# Mutating a nanobody against YunG

The surface our nanobody covered on the bacterial protein YunG ran from one face of a helix, across a short strand, to a helical turn and the loop beyond it.

Here is the target: MTTGCPSLTGLYHKLREAWSVETGGKWRPDNPAAGQCSVTALVVQAQLGGEILKTDVNGAWHFYNQVDGRRVDFTMSQFDSPIGYDDQPSNRQEALDDTSMKQYELLLGRIRSG

And here is the starting binder: QVQLVESGGGLVQPGGSLRLSCAASGFVFENKAMNWVRQPPGKGLEWVSDIIPFFNLATYVDSVEGRFTIIRDNDKKMVYLQMTSLKTEDTAVYYCAKDLPRRTSPELAHEGQGTQVTVSS

Modelled complex:
């Protein structure tokens, strides 16, 4: 296993290529980030460390990351309008409850093999 | 409807400078990566640069690194490409692209007319 840490830009590009309907059922070619926030937050934490954060978007939790003290939302492109970021603390279990181990393992495997 | 309008190209001598502009509309600009790609005469599209939607982090193809700078202005919905030390091999039609999914063999989903850059003595 390679021990290097990917850059933010490198991981951003890998995620966009790796997302599919199998990693999040709302995926579409013109909105590949749709449905991917929780699974992506888990993979980002596994790859870059840091914290998982959450914010309420129209009554549903949106998951994202804090890496080296900075907010990073790899799935922000899914939204049709700017959203508010409450930066509420979350954790791996909350994010996992919003997706599945199978989807997480699939996305992580794609990132490692890409 | 997504629209991208490129401008700022022209004829310039080697070593010269140009600043390309891209006016964007029809999408949430600040949430998207923005890209420049180019098409040299008789060739396919080449990815040049992108700027991802956070921290203004940018990447460049090796041949332009140190000479080109991509800049975004979320308030004006504009992307720029500041080009310096231009070379004849930079001659191409330049296009901006929204959220390009692949940098290798890029394909434009929402193509403007592009802007011609010609670097010639």
């Amino acid at each position: 296993m390679t021990t290097g840490c990917p850059s933010l830009t490198g991981l951003y590009h890998k995620l966009r290529e790796a997302w599919s309907v199998e990693t999040g059922g709302k995926w579409r070619p013109d909105n590949p980030a749709a449905g991917q926030c929780s699974v992506t937050a888990l993979v980002v934490q596994a790859q870059l460390g840091g914290e998982i954060l959450k914010t309420d978007v129209n009554g549903a939790w949106h998951f994202y990351n804090q890496v080296d003290g900075r907010r990073v939302d790899f799935t922000m492109s899914q939204f049709d309008s700017p959203i508010g970021y409450d930066d509420q603390p979350s954790n791996r279990q909350e994010a996992l409850d919003d997706t599945s181990m199978k989807q997480y393992e699939l996305l992580l495997g794609r990132i490692r093999s890409g | 409807q997504v629209q991208l309008v490129e401008s700022g190209g022209g004829l310039v001598q080697p070593g010269g400078s140009l600043r390309l502009s891209c006016a964007a509309s029809g999408f949430v600009f600040e949430n998207k990566a923005m890209n420049w790609v180019r098409q040299p005469p008789g060739k396919g599209l080449e990815w040049v640069s992108d700027i991802i939607p956070f921290f203004n982090l940018a990447t460049y193809v090796d041949s332009v690194e140190g000479r080109f700078t991509i800049i975004r202005d979320n308030d004006k919905k504009m992307v720029y490409l500041q080009m310096t030390s231009l070379k004849t091999e930079d001659t191409a039609v330049y296009y901006c692209a929204k959220d390009l999914p692949r940098r290798t063999s890029p394909e434009l989903a929402h193509e403007g007319q592009g802007t011609q850059v010609t670097v010639s003595s």

Every structure and every change in binding was computed, and none was checked by experiment. Residues are numbered sequentially along each chain, without an antibody numbering scheme. Each mutant was built on the best design so far and compared with it, and only improvements were carried forward.

## V28T

We begin at the target's loop, where binder V28 rested against D80, S81 and P82. It became threonine. With that mutation, recognition of the target was predicted to deteriorate. Threonine kept those neighbours and hydrogen-bonded to the D80 and S81 backbones, but binder N31 lost its bond to target M76. Perhaps burying a hydroxyl cost more than the new bonds repaid.

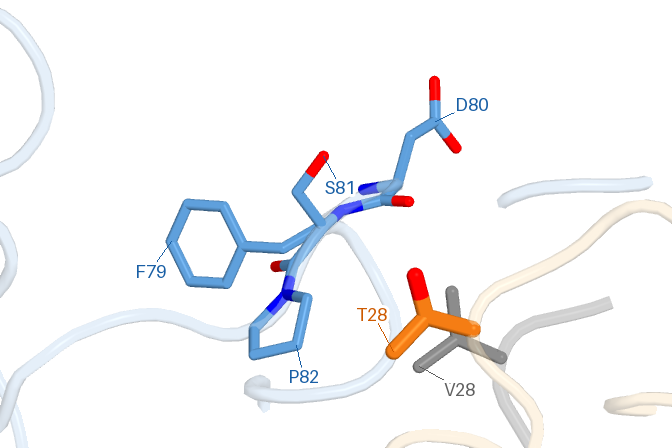
V28T beside target D80, S81 and P82, with the old side chain gray, the new one orange and target residues blue. Each close-up shows one of several predicted models, with close polar atoms joined by dashes; the description keeps to bonds found in a majority of the models.

## D99F

Binder D99 formed a salt bridge with R16 on the target's helix, and this mutant put phenylalanine there. Its predicted affinity trailed far behind that of the best design so far. No reliable bound arrangement emerged, plausibly because a neutral ring could not replace the charge pairing.

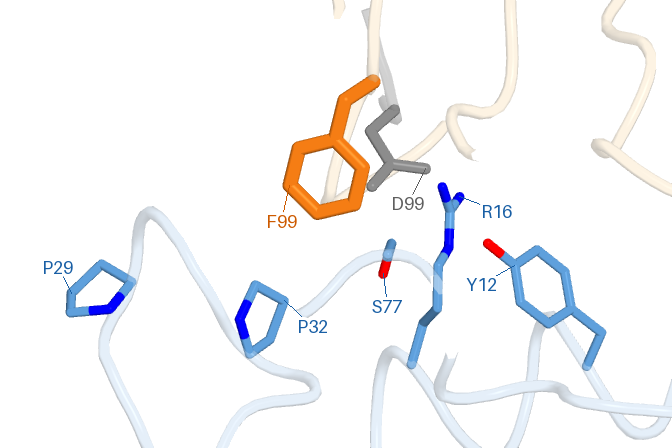
D99F with target Y12, R16 and S77.

## V28T, T104S and S105D

Here V28T, at the target's loop, returned with mutations at binder T104 and S105, neither of which touched the target steadily. Honestly, the mutant looked like a step backward in predicted binding. T28 bonded to the target's D80 backbone but left P82, S104 grazed target E17, and D105 found no partner. V28T had already hurt alone, so we cannot blame its companions.

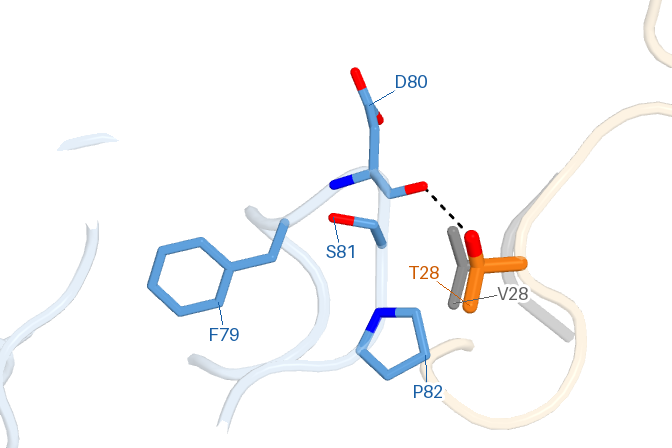
V28T near target F79, D80, S81 and P82.

## R102Q

Binder R102, which only brushed E17 on the target's helix, became glutamine. The computed binding outcome, against the best design so far, was a loss. Glutamine also brushed E17, while binder P53 and F54 slipped off target Y12. The local contacts did not explain that shift.

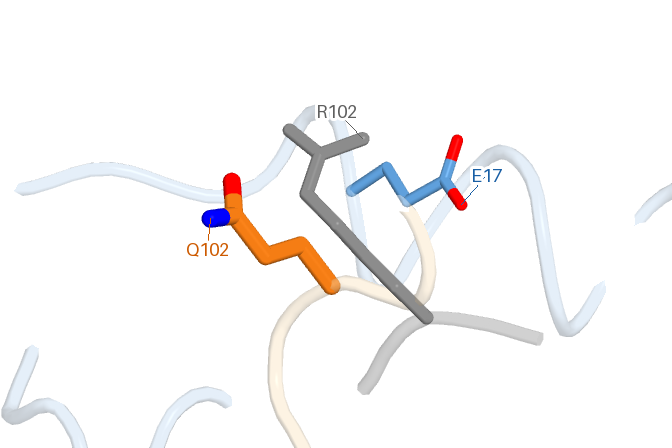
R102Q beside target E17.

## P53L

Next, leucine replaced binder P53, which nestled against target Y12 and M76. Once that change was made, recognition was expected to deteriorate sharply. The binder could not be placed with confidence. Leucine's branched, nonpolar bulk may have fitted this spot poorly.

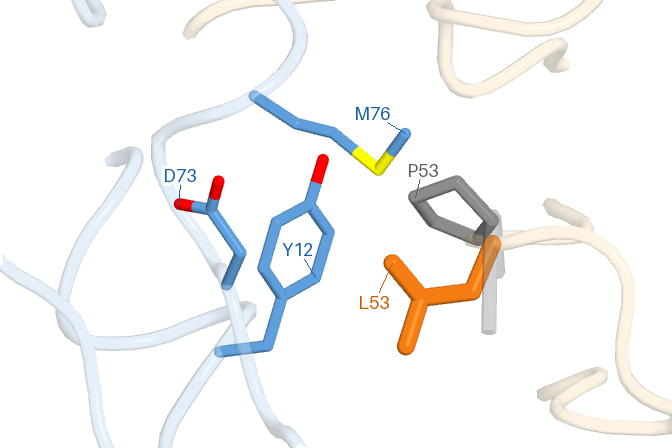
P53L among target Y12, D73 and M76.

## V28A, N31H and D99Y

This mutant altered binder V28 on the target's loop, N31 at the backbone of target M76, and D99 opposite target R16. The modelled affinity fell far short of the best design so far, and no dependable complex emerged. Losing the salt bridge was a likely contributor, as with D99F, but the three effects could not be separated.

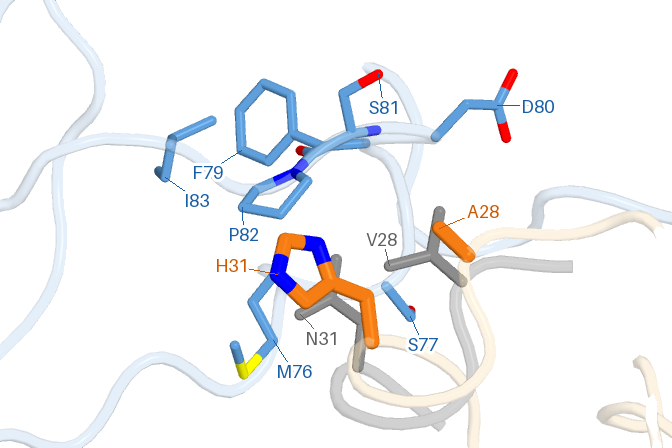
N31H and V28A with target M76, S77, D80, S81 and P82.

## A33T

Binder A33, a small side chain lying against target Y12, became threonine. Frankly, the prediction looked like a setback. Threonine hydrogen-bonded to Y12, but binder P53, F55 and L57 lost contact with target Y12, V72 and L8, respectively. The larger side chain may have bought its bond by disturbing the surrounding fit.

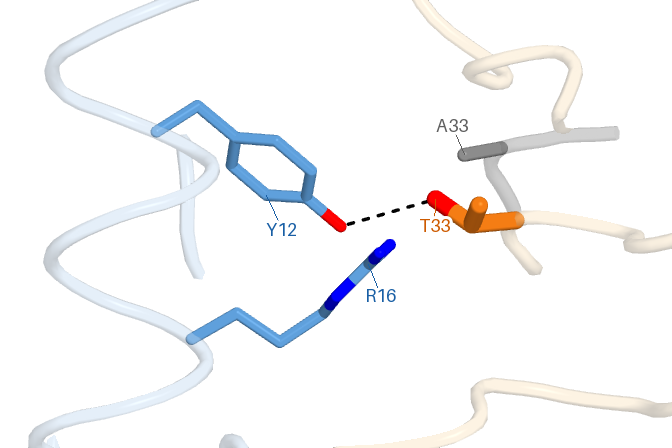
A33T beside target Y12 and R16.

## F55G

The ring of binder F55 spanned target L8 on the helix and R70 and V72 on the strand. Glycine took its place. For predicted binding, the result was a loss. Glycine made no lasting contact, which suggests that the ring had usefully covered this largely nonpolar patch.

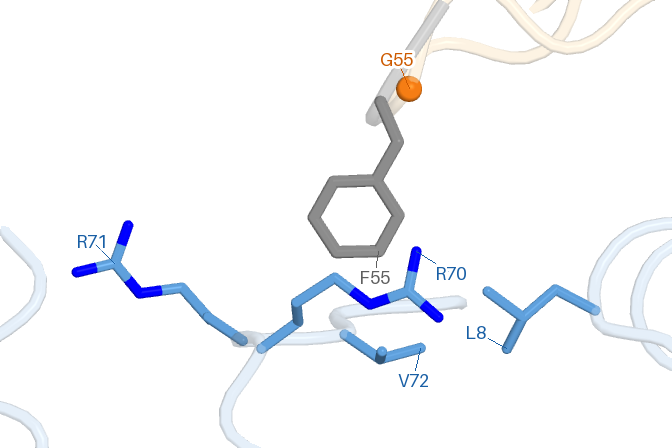
F55G with target L8, R70 and V72.

## V28M

Back at target D80, S81 and P82, binder V28 became methionine. With this substitution, recognition was predicted to improve, and V28M was carried forward. Methionine touched the same three residues, and binder D50 gained packing against target H13. A longer, flexible, nonpolar chain probably followed the loop's contour more closely.

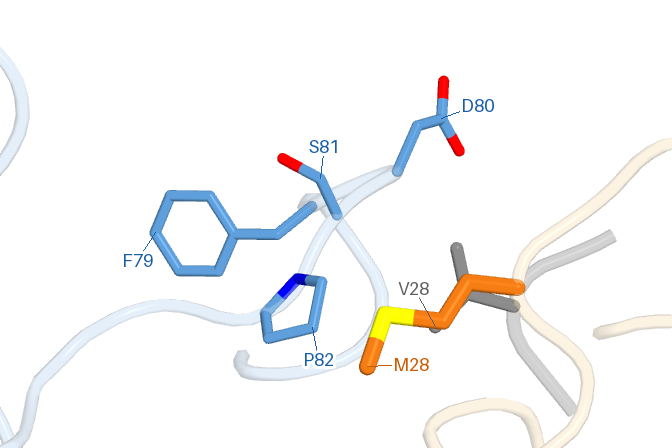
V28M alongside target D80, S81 and P82.

## D50H

Binder D50, which hydrogen-bonded to and leaned on target H13, became histidine itself. The affinity computed for D50H lagged far behind that of the V28M design. No trustworthy placement was found. A compact carboxylate presumably partnered the target's histidine better than a second bulky ring could.

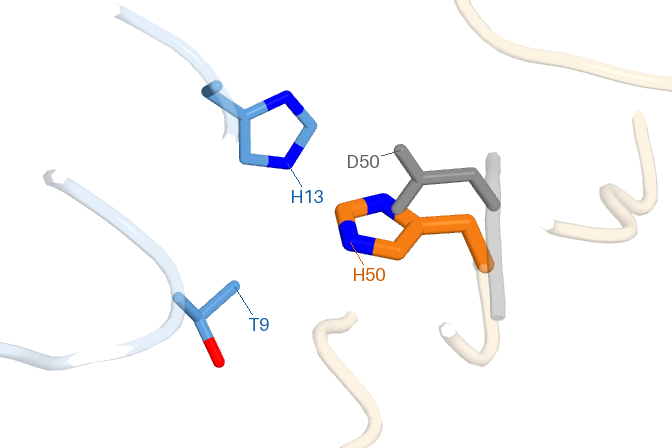
D50H with target T9 and H13.

## T104S

Binder T104 by now lightly touched target E17, and serine was tried there alone. Honestly, this mutant looked like an improvement in predicted binding, and T104S joined V28M. Serine hydrogen-bonded to E17 through both side chain and backbone, and binder R102 settled against E17 too. Dropping the methyl group may have allowed a closer approach.

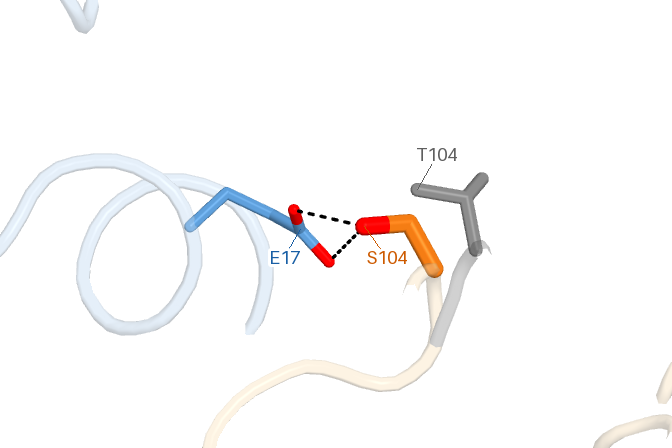
T104S beside target E17.

## K32L

Binder K32 lay against target S77 and bonded to the backbones of S77 and F79. It became leucine. Relative to the best design so far, the modelled binding outcome was a loss. Leucine still touched S77, but both bonds vanished, as did binder backbone bonds to target R16. This site apparently favored a hydrogen-bond donor.

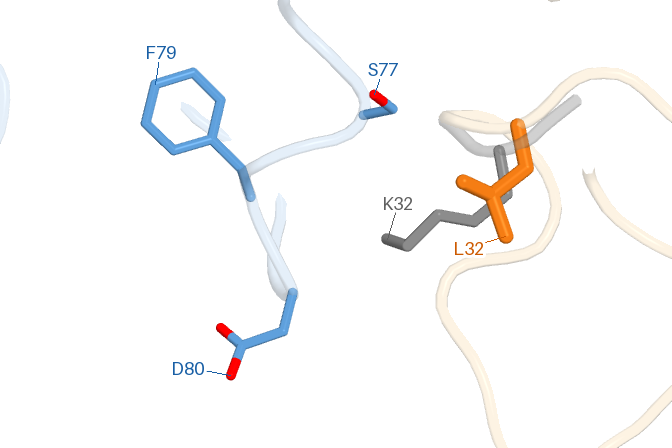
K32L near target S77, F79 and D80.

## I52V, T59S and S104H

Three binder residues facing the target's helix changed together: I52 on Y12, T59 on T9 and H13, and S104 on E17. With all three mutated, recognition was predicted to deteriorate severely. V52 still reached Y12, but S59 only skimmed its neighbours and H104 lost the bonds to E17. Both thinner packing and missing bonds could have contributed.

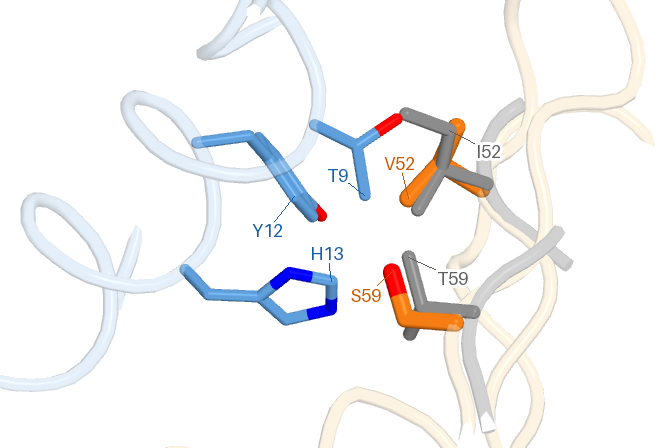
T59S and I52V with target T9, Y12 and H13.

## P53E, R102N and L108G

Before these mutations, binder P53 touched target M76, R102 rested on target E17, and L108 had no steady partner. The predicted affinity of the triple mutant exceeded that of the best design so far, and all three were kept. E53 hydrogen-bonded to target Y12 and lay against both Y12 and M76. N102 merely grazed E17, and G108 stayed out of contact. Glutamate offered a tempting explanation, but this mutant did not isolate it.

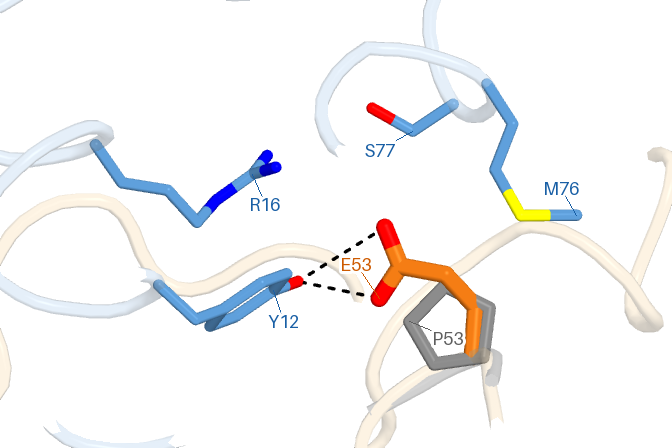
P53E among target Y12, R16, M76 and S77.

## M28P

Proline then replaced binder M28, which stretched across target D80, S81 and P82. Candidly, the computed result looked like a step backward. Proline reached only D80, and binder N31 lost its bond to target M76. The short, rigid ring probably could not cover the loop.

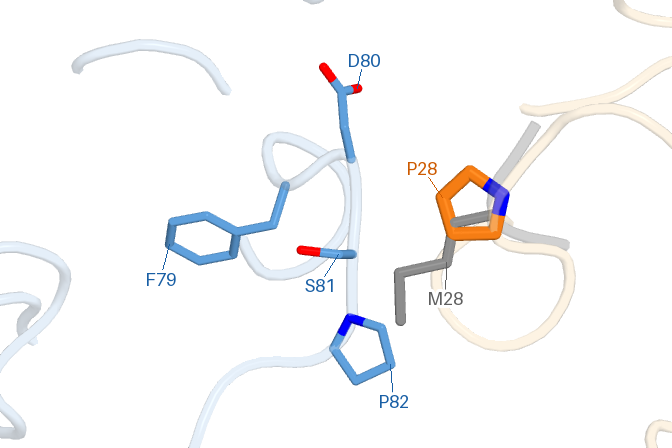
M28P beside target D80, S81 and P82.

## E53G

Binder E53, bonded to target Y12 and touching M76, became glycine. The predicted outcome for binding was a heavy loss, with no convincing bound structure. This single mutation supported an important role for glutamate, although glycine might also have loosened the binder's loop.

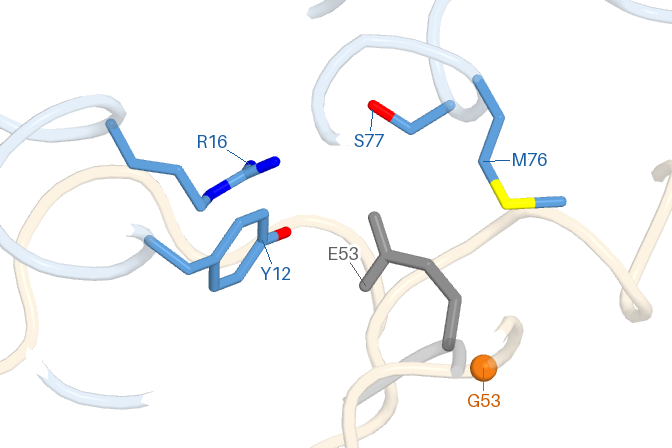
E53G with target Y12, R16 and M76.

## E53N, F54H and L100I

This mutant changed binder E53 at target Y12 and M76, F54 on target Y12, V72 and F74, and L100, which grazed target R16. Given these mutations, recognition was expected to deteriorate greatly. N53 had no steady contact, H54 left Y12 and F74 and bonded to the target's D73 backbone, and I100 still grazed R16. Losing two contacts with Y12 was a plausible cause, though no single mutation could be blamed.

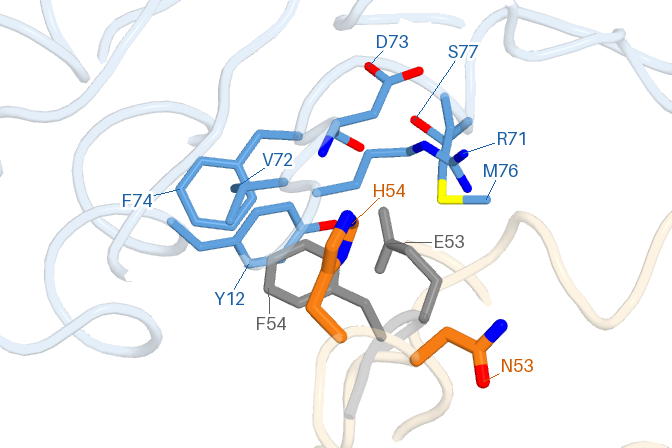
F54H and E53N with target Y12, V72, D73, F74 and M76.

## The design with V28M, P53E, R102N, T104S and L108G

The best design overall carried these five mutations. Its predicted binding was far better than at the start, and its interface was modelled with confidence.

Here is its sequence: QVQLVESGGGLVQPGGSLRLSCAASGFMFENKAMNWVRQPPGKGLEWVSDIIEFFNLATYVDSVEGRFTIIRDNDKKMVYLQMTSLKTEDTAVYYCAKDLPNRSSPEGAHEGQGTQVTVSS

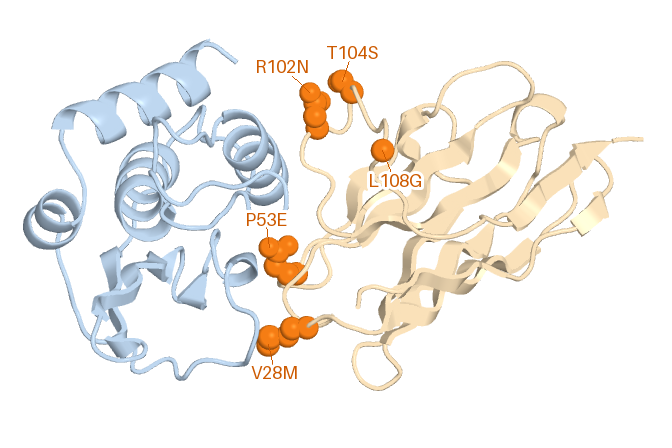
The whole final complex, with the target pale blue, the binder pale orange and side chains that differ from the start as orange spheres.

So what did YunG want from a binder? Along the target's helix, the predictions favored acidic partners: binder D99 for R16, D50 for H13, and E53 for Y12, with E53 also reaching M76. They favored a small alanine at binder position 33 and a serine at 104, although the serine's bonds to target E17 were not among the final design's main contacts.

Between helix and strand, the favored design used nonpolar packing, with binder F54 and F55, flanked by I52 and L57, covering target L8, Y12, V72 and F74. Toward the target's turn and loop, the predictions favored hydrogen-bond donors, binder N31 and K32, against the backbone, and a flexible methionine at binder position 28 across D80 to P82.

They argued against replacing the binder's acids at 50 and 99 with rings, putting leucine or glycine at 53, or stripping the ring from 55. And as threonine at 28 and 33 showed, an extra hydrogen bond did not secure better predicted binding when other contacts were lost along the way.